Replacements in an antibody Fv against a DUF2277 protein

The target was the DUF2277 domain-containing protein from Ilumatobacter sp.: MCRNITTLRGLEPAATDEEIEAGARQYVRKITGVQKTSAATEEAFERAVAEITEITTRVIGELPPRKQPPRTEPPLRRLARR

The starting Fv, numbered sequentially along each chain: VH: QVQLVQSGAEVKKPGSSVKVSCKASGGSFSSYTISWVRQAPGQGLEWMGWIITNIGLTNYAQKFQGRVIITADESSNTAYMELNSLKSEDTAVYYCAKRAVYFRDGGGSYSAYALDIWGQGTMVTVSS VL: DIVLTQTPLSLPVSLGDQASISCRSSQSLLLSDGKARLHWYLQKPGQSPKLLIYKESNRFSGVPDRFSGSGSGTDFTLKISRVEAEDLGVYFCSQVLTTSRYTFGAGTKLELK

The predicted pose of the binder on its target:
């Protein structure tokens, strides 16, 4: 499922750029149907991931701080601890 | 301020493994992404992979997939890179480096994954 | 993969000269914020690399203003307006469009004539 698309704003410790990129990559995979890039798709795919990452990072930084942290930890943070 | 101190030089035989350590001080290790980059004698820089220290998520360059294992131990503020099945071509200086601090501001101080603090390097020599 | 081609491979200079180092990317590194994801590092003799310029033109903390970066999405230049002895070493360009791949140019050695 979309394990990388999760609430990142207000996390402790703060979300890393790599976590934001992972969400962007999952979104682009879902929308384009490209699961594994080829020579023909790689440039457009990776550019889309990079652009969405940049925009998302900026929005998270520009929004007001959360008053309370997200209720649950991102699934990938839980799974990496196992 | 932030420093990365690596383990000492190693001499290895082909087919063996090496594990290089990278100890952080002067900052919050749990908030770092640590990359490993190597440099063969007289050559350029080659990225091997990274780890997000607090969650253990890794990503490896395709060339090293299956041979490299990057780990982190938060209790000792230390990251490790293990390279298996060593060949003479693996003779290089191995660096750890952390991702540049990401700053949110209106002016775009976001560093775009640049590597700002580097360890001193660890020479690994693979010879018969 | 994105290939970075640096020229020249060796650049002999006298102290006080202006120096120019080129890096060409096989793909555009420019994103919608108007900045390319191209970084510059200096490796002085016997030392590890150090970050000089990030995102094409931003000087990293402590880097003198005699260093400047510019580019056009695929063609990038690092300029040193007046070379000092501490500037000698190997300069690498680097790209990280996404963290799935980091690549480096082969390096340009700035050395005394």
């Amino acid at each position: 499922m979309c394990r990388n698309i999760t609430t990142l704003r207000g996390l402790e410790p703060a979300a890393t750029d790599e976590e934001i990129e992972a969400g962007a990559r999952q979104y682009v995979r879902k929308i384009t149907g490209v699961q594994k890039t080829s020579a023909a798709t790689e440039e457009a795919f990776e550019r889309a991931v990079a652009e969405i990452t940049e925009i998302t990072t900026r929005v998270i930084g520009e929004l007001p701080p959360r008053k309370q942290p997200p209720r649950t930890e991102p699934p990938l943070r839980r799974l990496a601890r196992r | 301020q932030v420093q990365l101190v690596q383990s000492g030089a190693e001499v290895k035989k082909p087919g063996s493994s090496v594990k290089v350590s990278c100890k952080a001080s002067g900052g919050s290790f749990s908030s770092y992404t640590i990359s490993w980059v190597r440099q063969a004698p007289g050559q350029g820089l080659e990225w091997m992979g990274w780890i997000i220290t607090n969650i253990g998520l890794t990503n490896y360059a395709q060339k090293f997939q299956g041979r490299v294992i990057i780990t982190a131990d938060e209790s000792s503020n230390t990251a490790y890179m293990e390279l298996n099945s060593l060949k003479s071509e693996d003779t290089a200086v191995y660096y750890c480096a952390k991702r540049a601090v990401y700053f949110r501001d209106g002016g775009g101080s976001y560093s775009a994954y640049a590597l700002d603090i580097w360890g001193q390097g660890t020479m690994v020599t693979v010879s018969s | 993969d994105i290939v970075l081609t640096q020229t020249p491979l060796s650049l002999p200079v006298s102290l006080g000269d202006q120096a120019s180092i080129s890096c060409r990317s096989s793909q555009s590194l420019l994103l919608s914020d108007g900045k390319a994801r191209l970084h510059w590092y200096l490796q002085k003799p016997g030392q590890s690399p150090k970050l000089l310029i990030y995102k094409e033109s931003n000087r990293f903390s402590g880097v003198p203003d005699r260093f400047s970066g510019s580019g056009s999405g695929t063609d990038f230049t690092l300029k040193i307006s007046r070379v000092e002895a501490e500037d000698l070493g190997v300069y690498f360009c680097s790209q990280v469009l996404t963290t799935s791949r980091y690549t480096f140019g082969a390096g340009t050695k700035l050395e005394l004539k």

All structures and binding effects were predicted by computer rather than measured.

The mutant VL L31Y, in CDR-L1, was predicted to bind far worse than the starting design, which remained the template. The leucine had rested against target A50 and E51, whereas the tyrosine mutant could not be placed reliably on the target. An aromatic ring may be too bulky to lie against this helix.

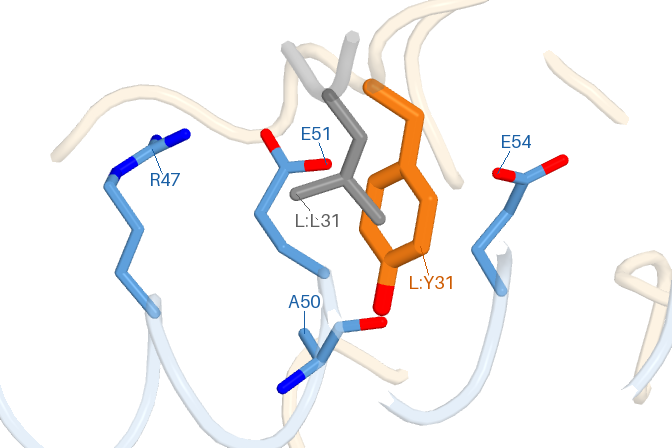
VL L31Y is overlaid on the template pose near target A50 and E51, with the old side chain gray, the new one orange and target residues blue. Each close-up shows one of several predicted models, with close polar atoms joined by dashes; only those that persist from model to model count as bonds in the text.

Combining VH I55V and G56R in CDR-H2 with VL T98Q in CDR-L3 was strongly disfavored by the calculation. VH I55 had contacted target E19 and R77, and VH G56 had grazed target A80. VL T98 had hydrogen-bonded to target E46 while lying against E21, V49 and A50. A longer glutamine might not fit there, but with no dependable model of the complex, the cause stayed open.

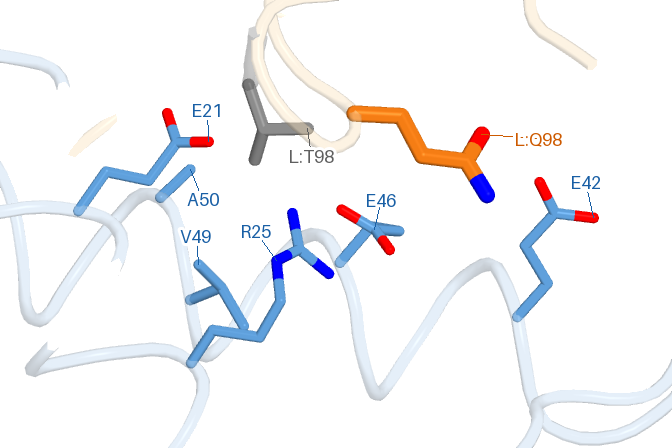
VL T98Q is overlaid on the template pose among target E21, E46, V49 and A50.

With VH I52Y, VL S28W and VL L31K, predicted binding was much weaker, and the binding mode became uncertain. VH I52 had touched target E18, and the backbone of VL S28 had hydrogen-bonded to target R47. Two large rings arrived just as the leucine at VL 31 gave way to a charge, so crowding and lost nonpolar contact were both plausible.

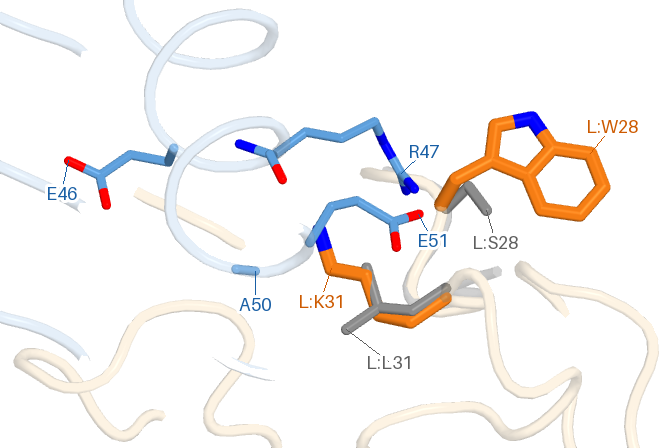
VL L31K and S28W are overlaid on the template pose near target R47, A50 and E51.

The mutant carrying VH I52V, VL V96S and VL L97F scored level with the template and was not kept. The smaller VH V52 still reached target E18, and VL 96 made no steady contact in either form. VL F97 kept the leucine's contact with target A50 and added R47. Elsewhere, VH R99 settled against target D17, but VH Y102, R104 and Y113 each lost an interaction, so gains and losses may have cancelled.

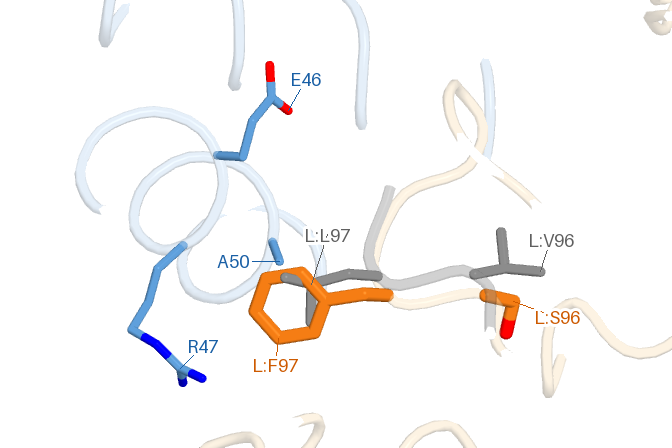
VL L97F and V96S are shown with target E46, R47 and A50.

Together, VH T33S, L57K and D105S were predicted to strengthen binding, and this mutant became the template. In CDR-H1, VH S33 kept the hydrogen bond to target E18 while giving up the threonine's packing. VH K57 brushed target N4 and A22, which the leucine had not, and VH 105 made no steady contact before or after. Adding a lysine and removing an aspartate may have suited the glutamate-rich site, although neither replacement was tested alone.

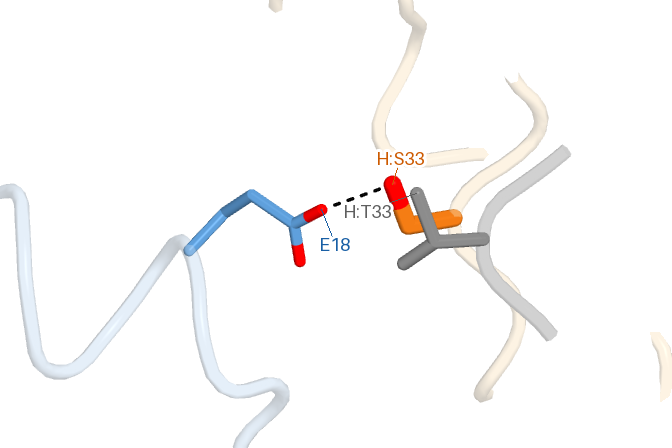
VH T33S is shown beside target E18.

Adding VH N54H, V101N and Y113N gave a mutant that scored above the new template and took its place. In CDR-H2, the asparagine at VH 54 had only skimmed target P13, R77 and A80, whereas the histidine ring lay against P13 and R77. In CDR-H3, VH N101 came lightly into contact with target D17. VH N113 lost the tyrosine's hydrogen bond to target E21 and most of its contact with D17. The fuller packing of the histidine was a plausible source of the gain, but the three effects could not be separated.

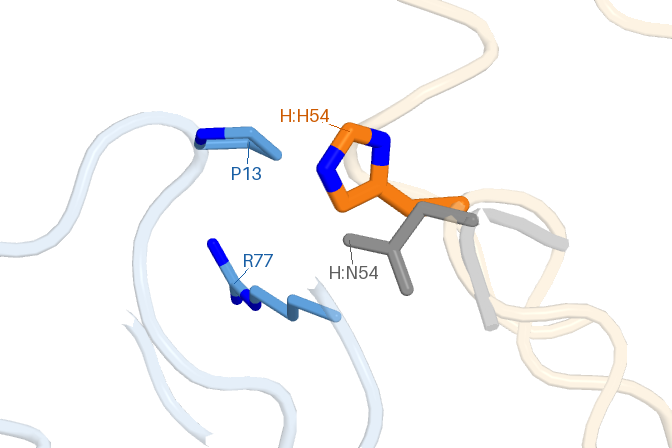
VH N54H is shown with target P13 and R77.

Reverting one position with VH S33T left predicted binding about the same, so serine stayed. Threonine held the hydrogen bond to target E18 and restored packing against it, while VH R99 lost its own packing there. Either small hydroxyl side chain seemed to serve, suggesting that the earlier gain owed more to the replacements at VH 57 and 105.

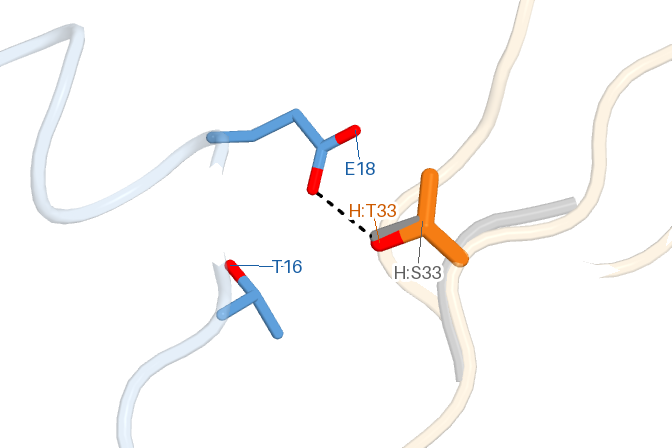
VH S33T is shown with target T16 and E18.

The set of VH R99S, VL L29G and VL T98R scored far below the template and yielded no reliable complex. VH R99 had formed a salt bridge with target E18, and VL L29 had just reached target R47. VL T98 had fitted against target E46, V49 and A50. Arginine might have crowded that spot despite its complementary charge, and glycine might have loosened CDR-L1, but no single cause was established.

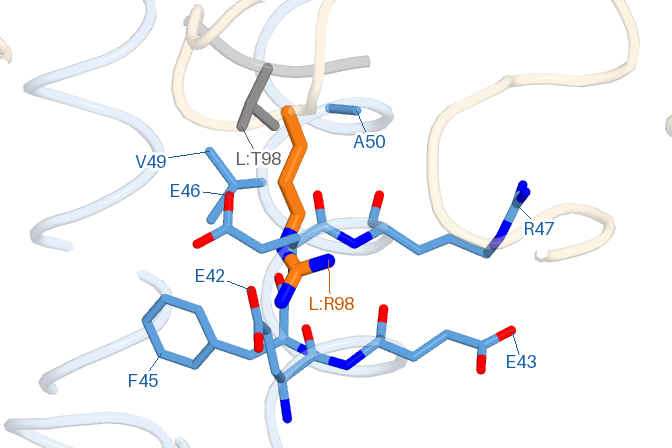
VL T98R is overlaid on the template pose near target E46, V49 and A50.

On its own, VH S33R was predicted to weaken binding greatly. The serine's hydrogen bond to target E18 gave way to an uncertain binding mode. Although arginine can pair with glutamate, it probably needed more room than a position suited to serine or threonine could offer.

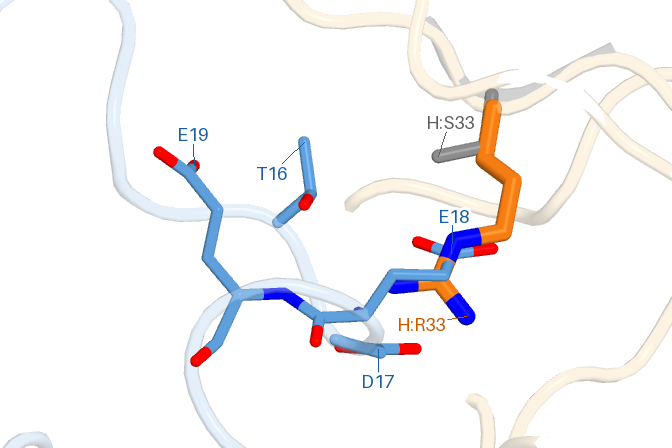
VH S33R is overlaid on the template pose near target D17, E18 and E19.

The calculation disfavored VH A112D combined with VL L30D and D33N. VH D112 put a negative charge near target D17, where alanine had made no steady contact. VL D30 preserved the backbone hydrogen bond to target R47. VL N33 removed a like-charge pairing with target E54 but also lost the packing against it. In addition, VH Y110 left target T57, and VL S100 switched its hydrogen bond from target E46 to R25. New repulsion and lost packing may have outweighed any relief.

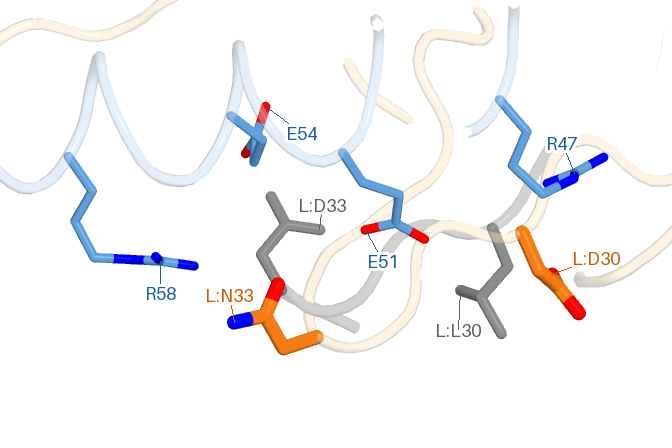
VL D33N and L30D are shown with target R47, E51, E54 and R58.

VL S28Q made no appreciable difference to predicted binding and was not adopted. Glutamine kept the backbone hydrogen bond to target R47 and added side-chain contact with it, while VH R99 lost packing against target E18. A bond made by the backbone can survive a change of side chain, which may explain the tolerance.

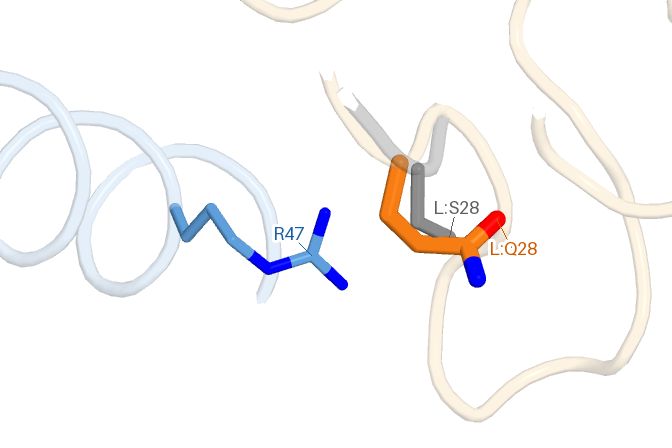
VL S28Q is shown beside target R47.

VH Y110H, in CDR-H3, also scored about the same as the template, which kept its tyrosine. Both rings lay against target T57, so the smaller one apparently supplied enough surface.

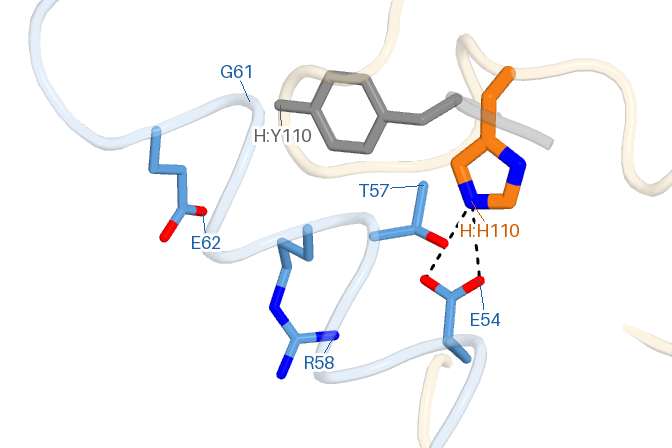
VH Y110H is shown with target E54, T57, R58 and G61.

VH R99P was predicted to bind better and became the template. Arginine had contacted target D17 and E18 and formed a salt bridge with E18, whereas proline only grazed E18. The contacts did not explain the gain. Proline may have steadied the base of CDR-H3, and the salt bridge may have been worth little, since charged groups pay a price for leaving water.

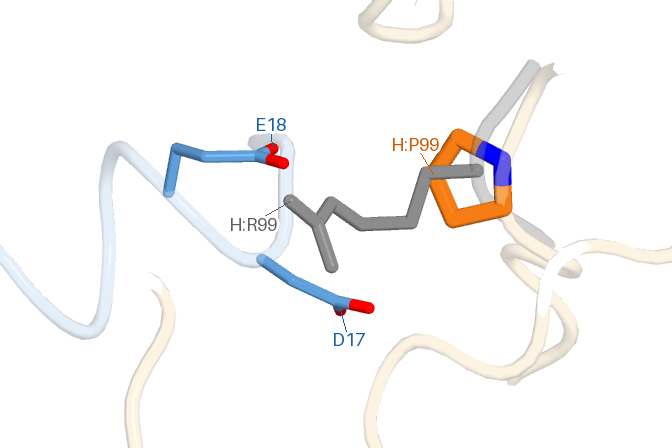
VH R99P is shown with target D17 and E18.

Tested alone, VL L31K gave far weaker predicted binding, with no trustworthy placement on the target. Nearby target E51 and E54 did not make lysine a substitute for the leucine lying against target A50 and E51. Taken with the tyrosine result, this suggested a need for a nonpolar side chain of moderate size.

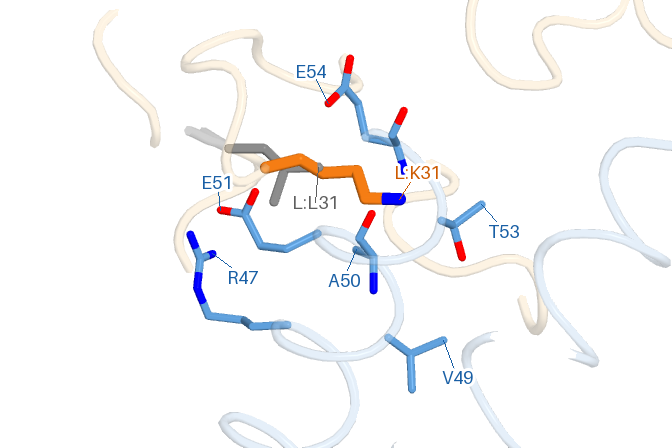
VL L31K is overlaid on the template pose near target A50, E51 and E54.

The calculation was indifferent to VH N101R, and asparagine was retained. In this template it made no steady contact, and arginine only brushed target A14. The added charge found no salt-bridge partner, consistent with a peripheral position.

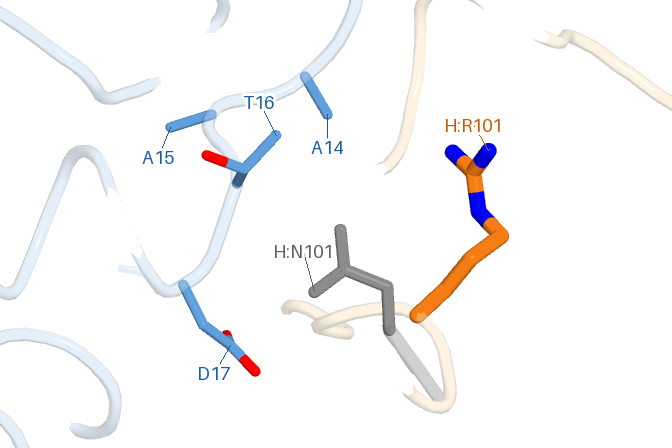
VH N101R is shown with target A14, A15, T16 and D17.

VL R37W, in CDR-L1, was predicted to bind much worse, and its complex could not be modelled with confidence. Arginine had touched target E54 only lightly, too little to explain the loss. Its charge may have offset the neighboring acids, or tryptophan may have distorted the loop.

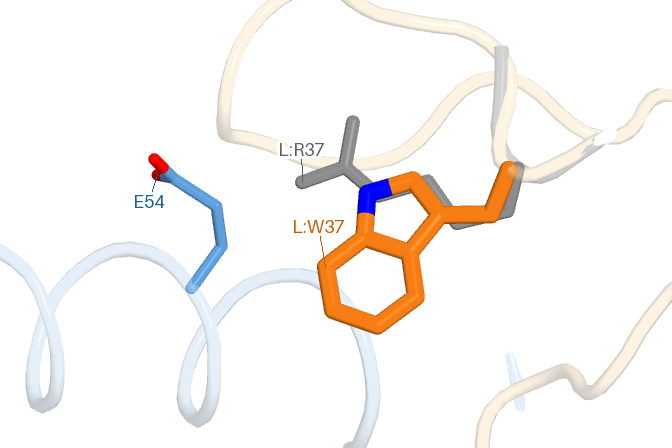
VL R37W is overlaid on the template pose beside target E54.

The mutant with VH G107F, VL T98P and VL Y102I fell far below the template in the calculation and had no well-defined binding mode. VH G107 had made no steady contact, and VL Y102 had only skimmed target E18. Proline at VL 98 removed the hydroxyl available to target E46 and could have reshaped CDR-L3, although the other replacements might also have disturbed their loops.

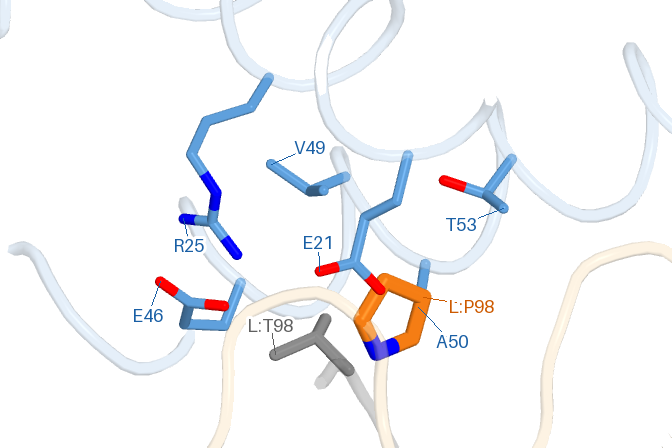
VL T98P is overlaid on the template pose near target E46, V49 and A50.

Bringing together VH S33T, VH S105D and VL L97F was predicted to weaken binding, so the template stood. VH T33 again added packing against target E18, VL F97 again reached target R47, and VH Y102 regained target T57. VH D105 lost the serine's light touch on target G61 and restored a negative charge. The aspartate was a reasonable suspect, because the other two replacements had appeared in neutral mutants, but it was not isolated.

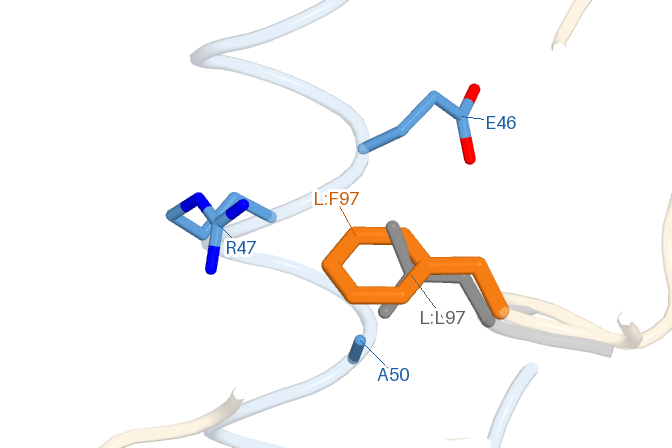
VL L97F is shown with target E46, R47 and A50.

The best design carried VH T33S, N54H, L57K, R99P, V101N, D105S and Y113N with an unchanged VL. It was predicted to bind far better than the start, through a confidently modelled interface.

Its sequence was: VH: QVQLVQSGAEVKKPGSSVKVSCKASGGSFSSYSISWVRQAPGQGLEWMGWIITHIGKTNYAQKFQGRVIITADESSNTAYMELNSLKSEDTAVYYCAKPANYFRSGGGSYSANALDIWGQGTMVTVSS VL: DIVLTQTPLSLPVSLGDQASISCRSSQSLLLSDGKARLHWYLQKPGQSPKLLIYKESNRFSGVPDRFSGSGSGTDFTLKISRVEAEDLGVYFCSQVLTTSRYTFGAGTKLELK

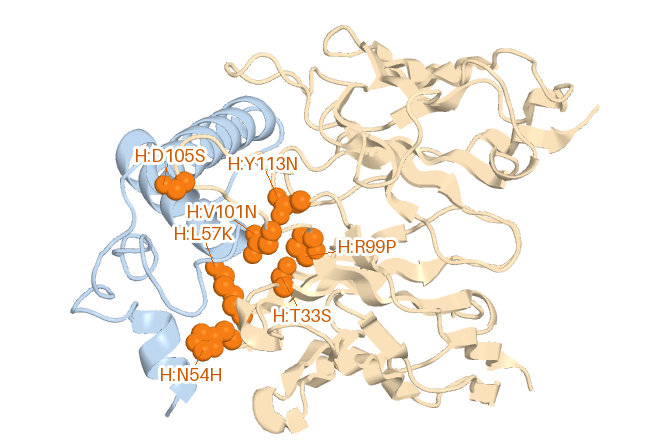
The final complex is shown with the target pale blue, the binder pale orange and the side chains that differ from the start as orange spheres.

For this target, the predictions favored preserving the light-chain fit along the helix bearing target E46 to E54. That meant leucine at VL 31 against target A50 and E51, backbone hydrogen bonds from VL 28 and 30 to target R47, and arginine at VL 37. The hydroxyls of VL S32, T98, T99 and S100 suited target E51, E46, E21 and R25. Every mutant that replaced VL T98 scored far lower, though always alongside other replacements.

On the heavy chain, the predictions favored serine or threonine at VH 33 for target E18, flanked by VH W50 and an aliphatic residue at VH 52. Proline was preferred to arginine at VH 99, and either tyrosine or histidine served at VH 110 against target T57. The best design also placed VH H54 and I55 against the patch around target P13 and R77.

The calculations argued against tyrosine or lysine at VL 31, tryptophan at VL 37, arginine at VH 33 and, less certainly, extra aspartates in CDR-H3. Although the site was acidic, positive charge was no substitute for a side chain that fitted.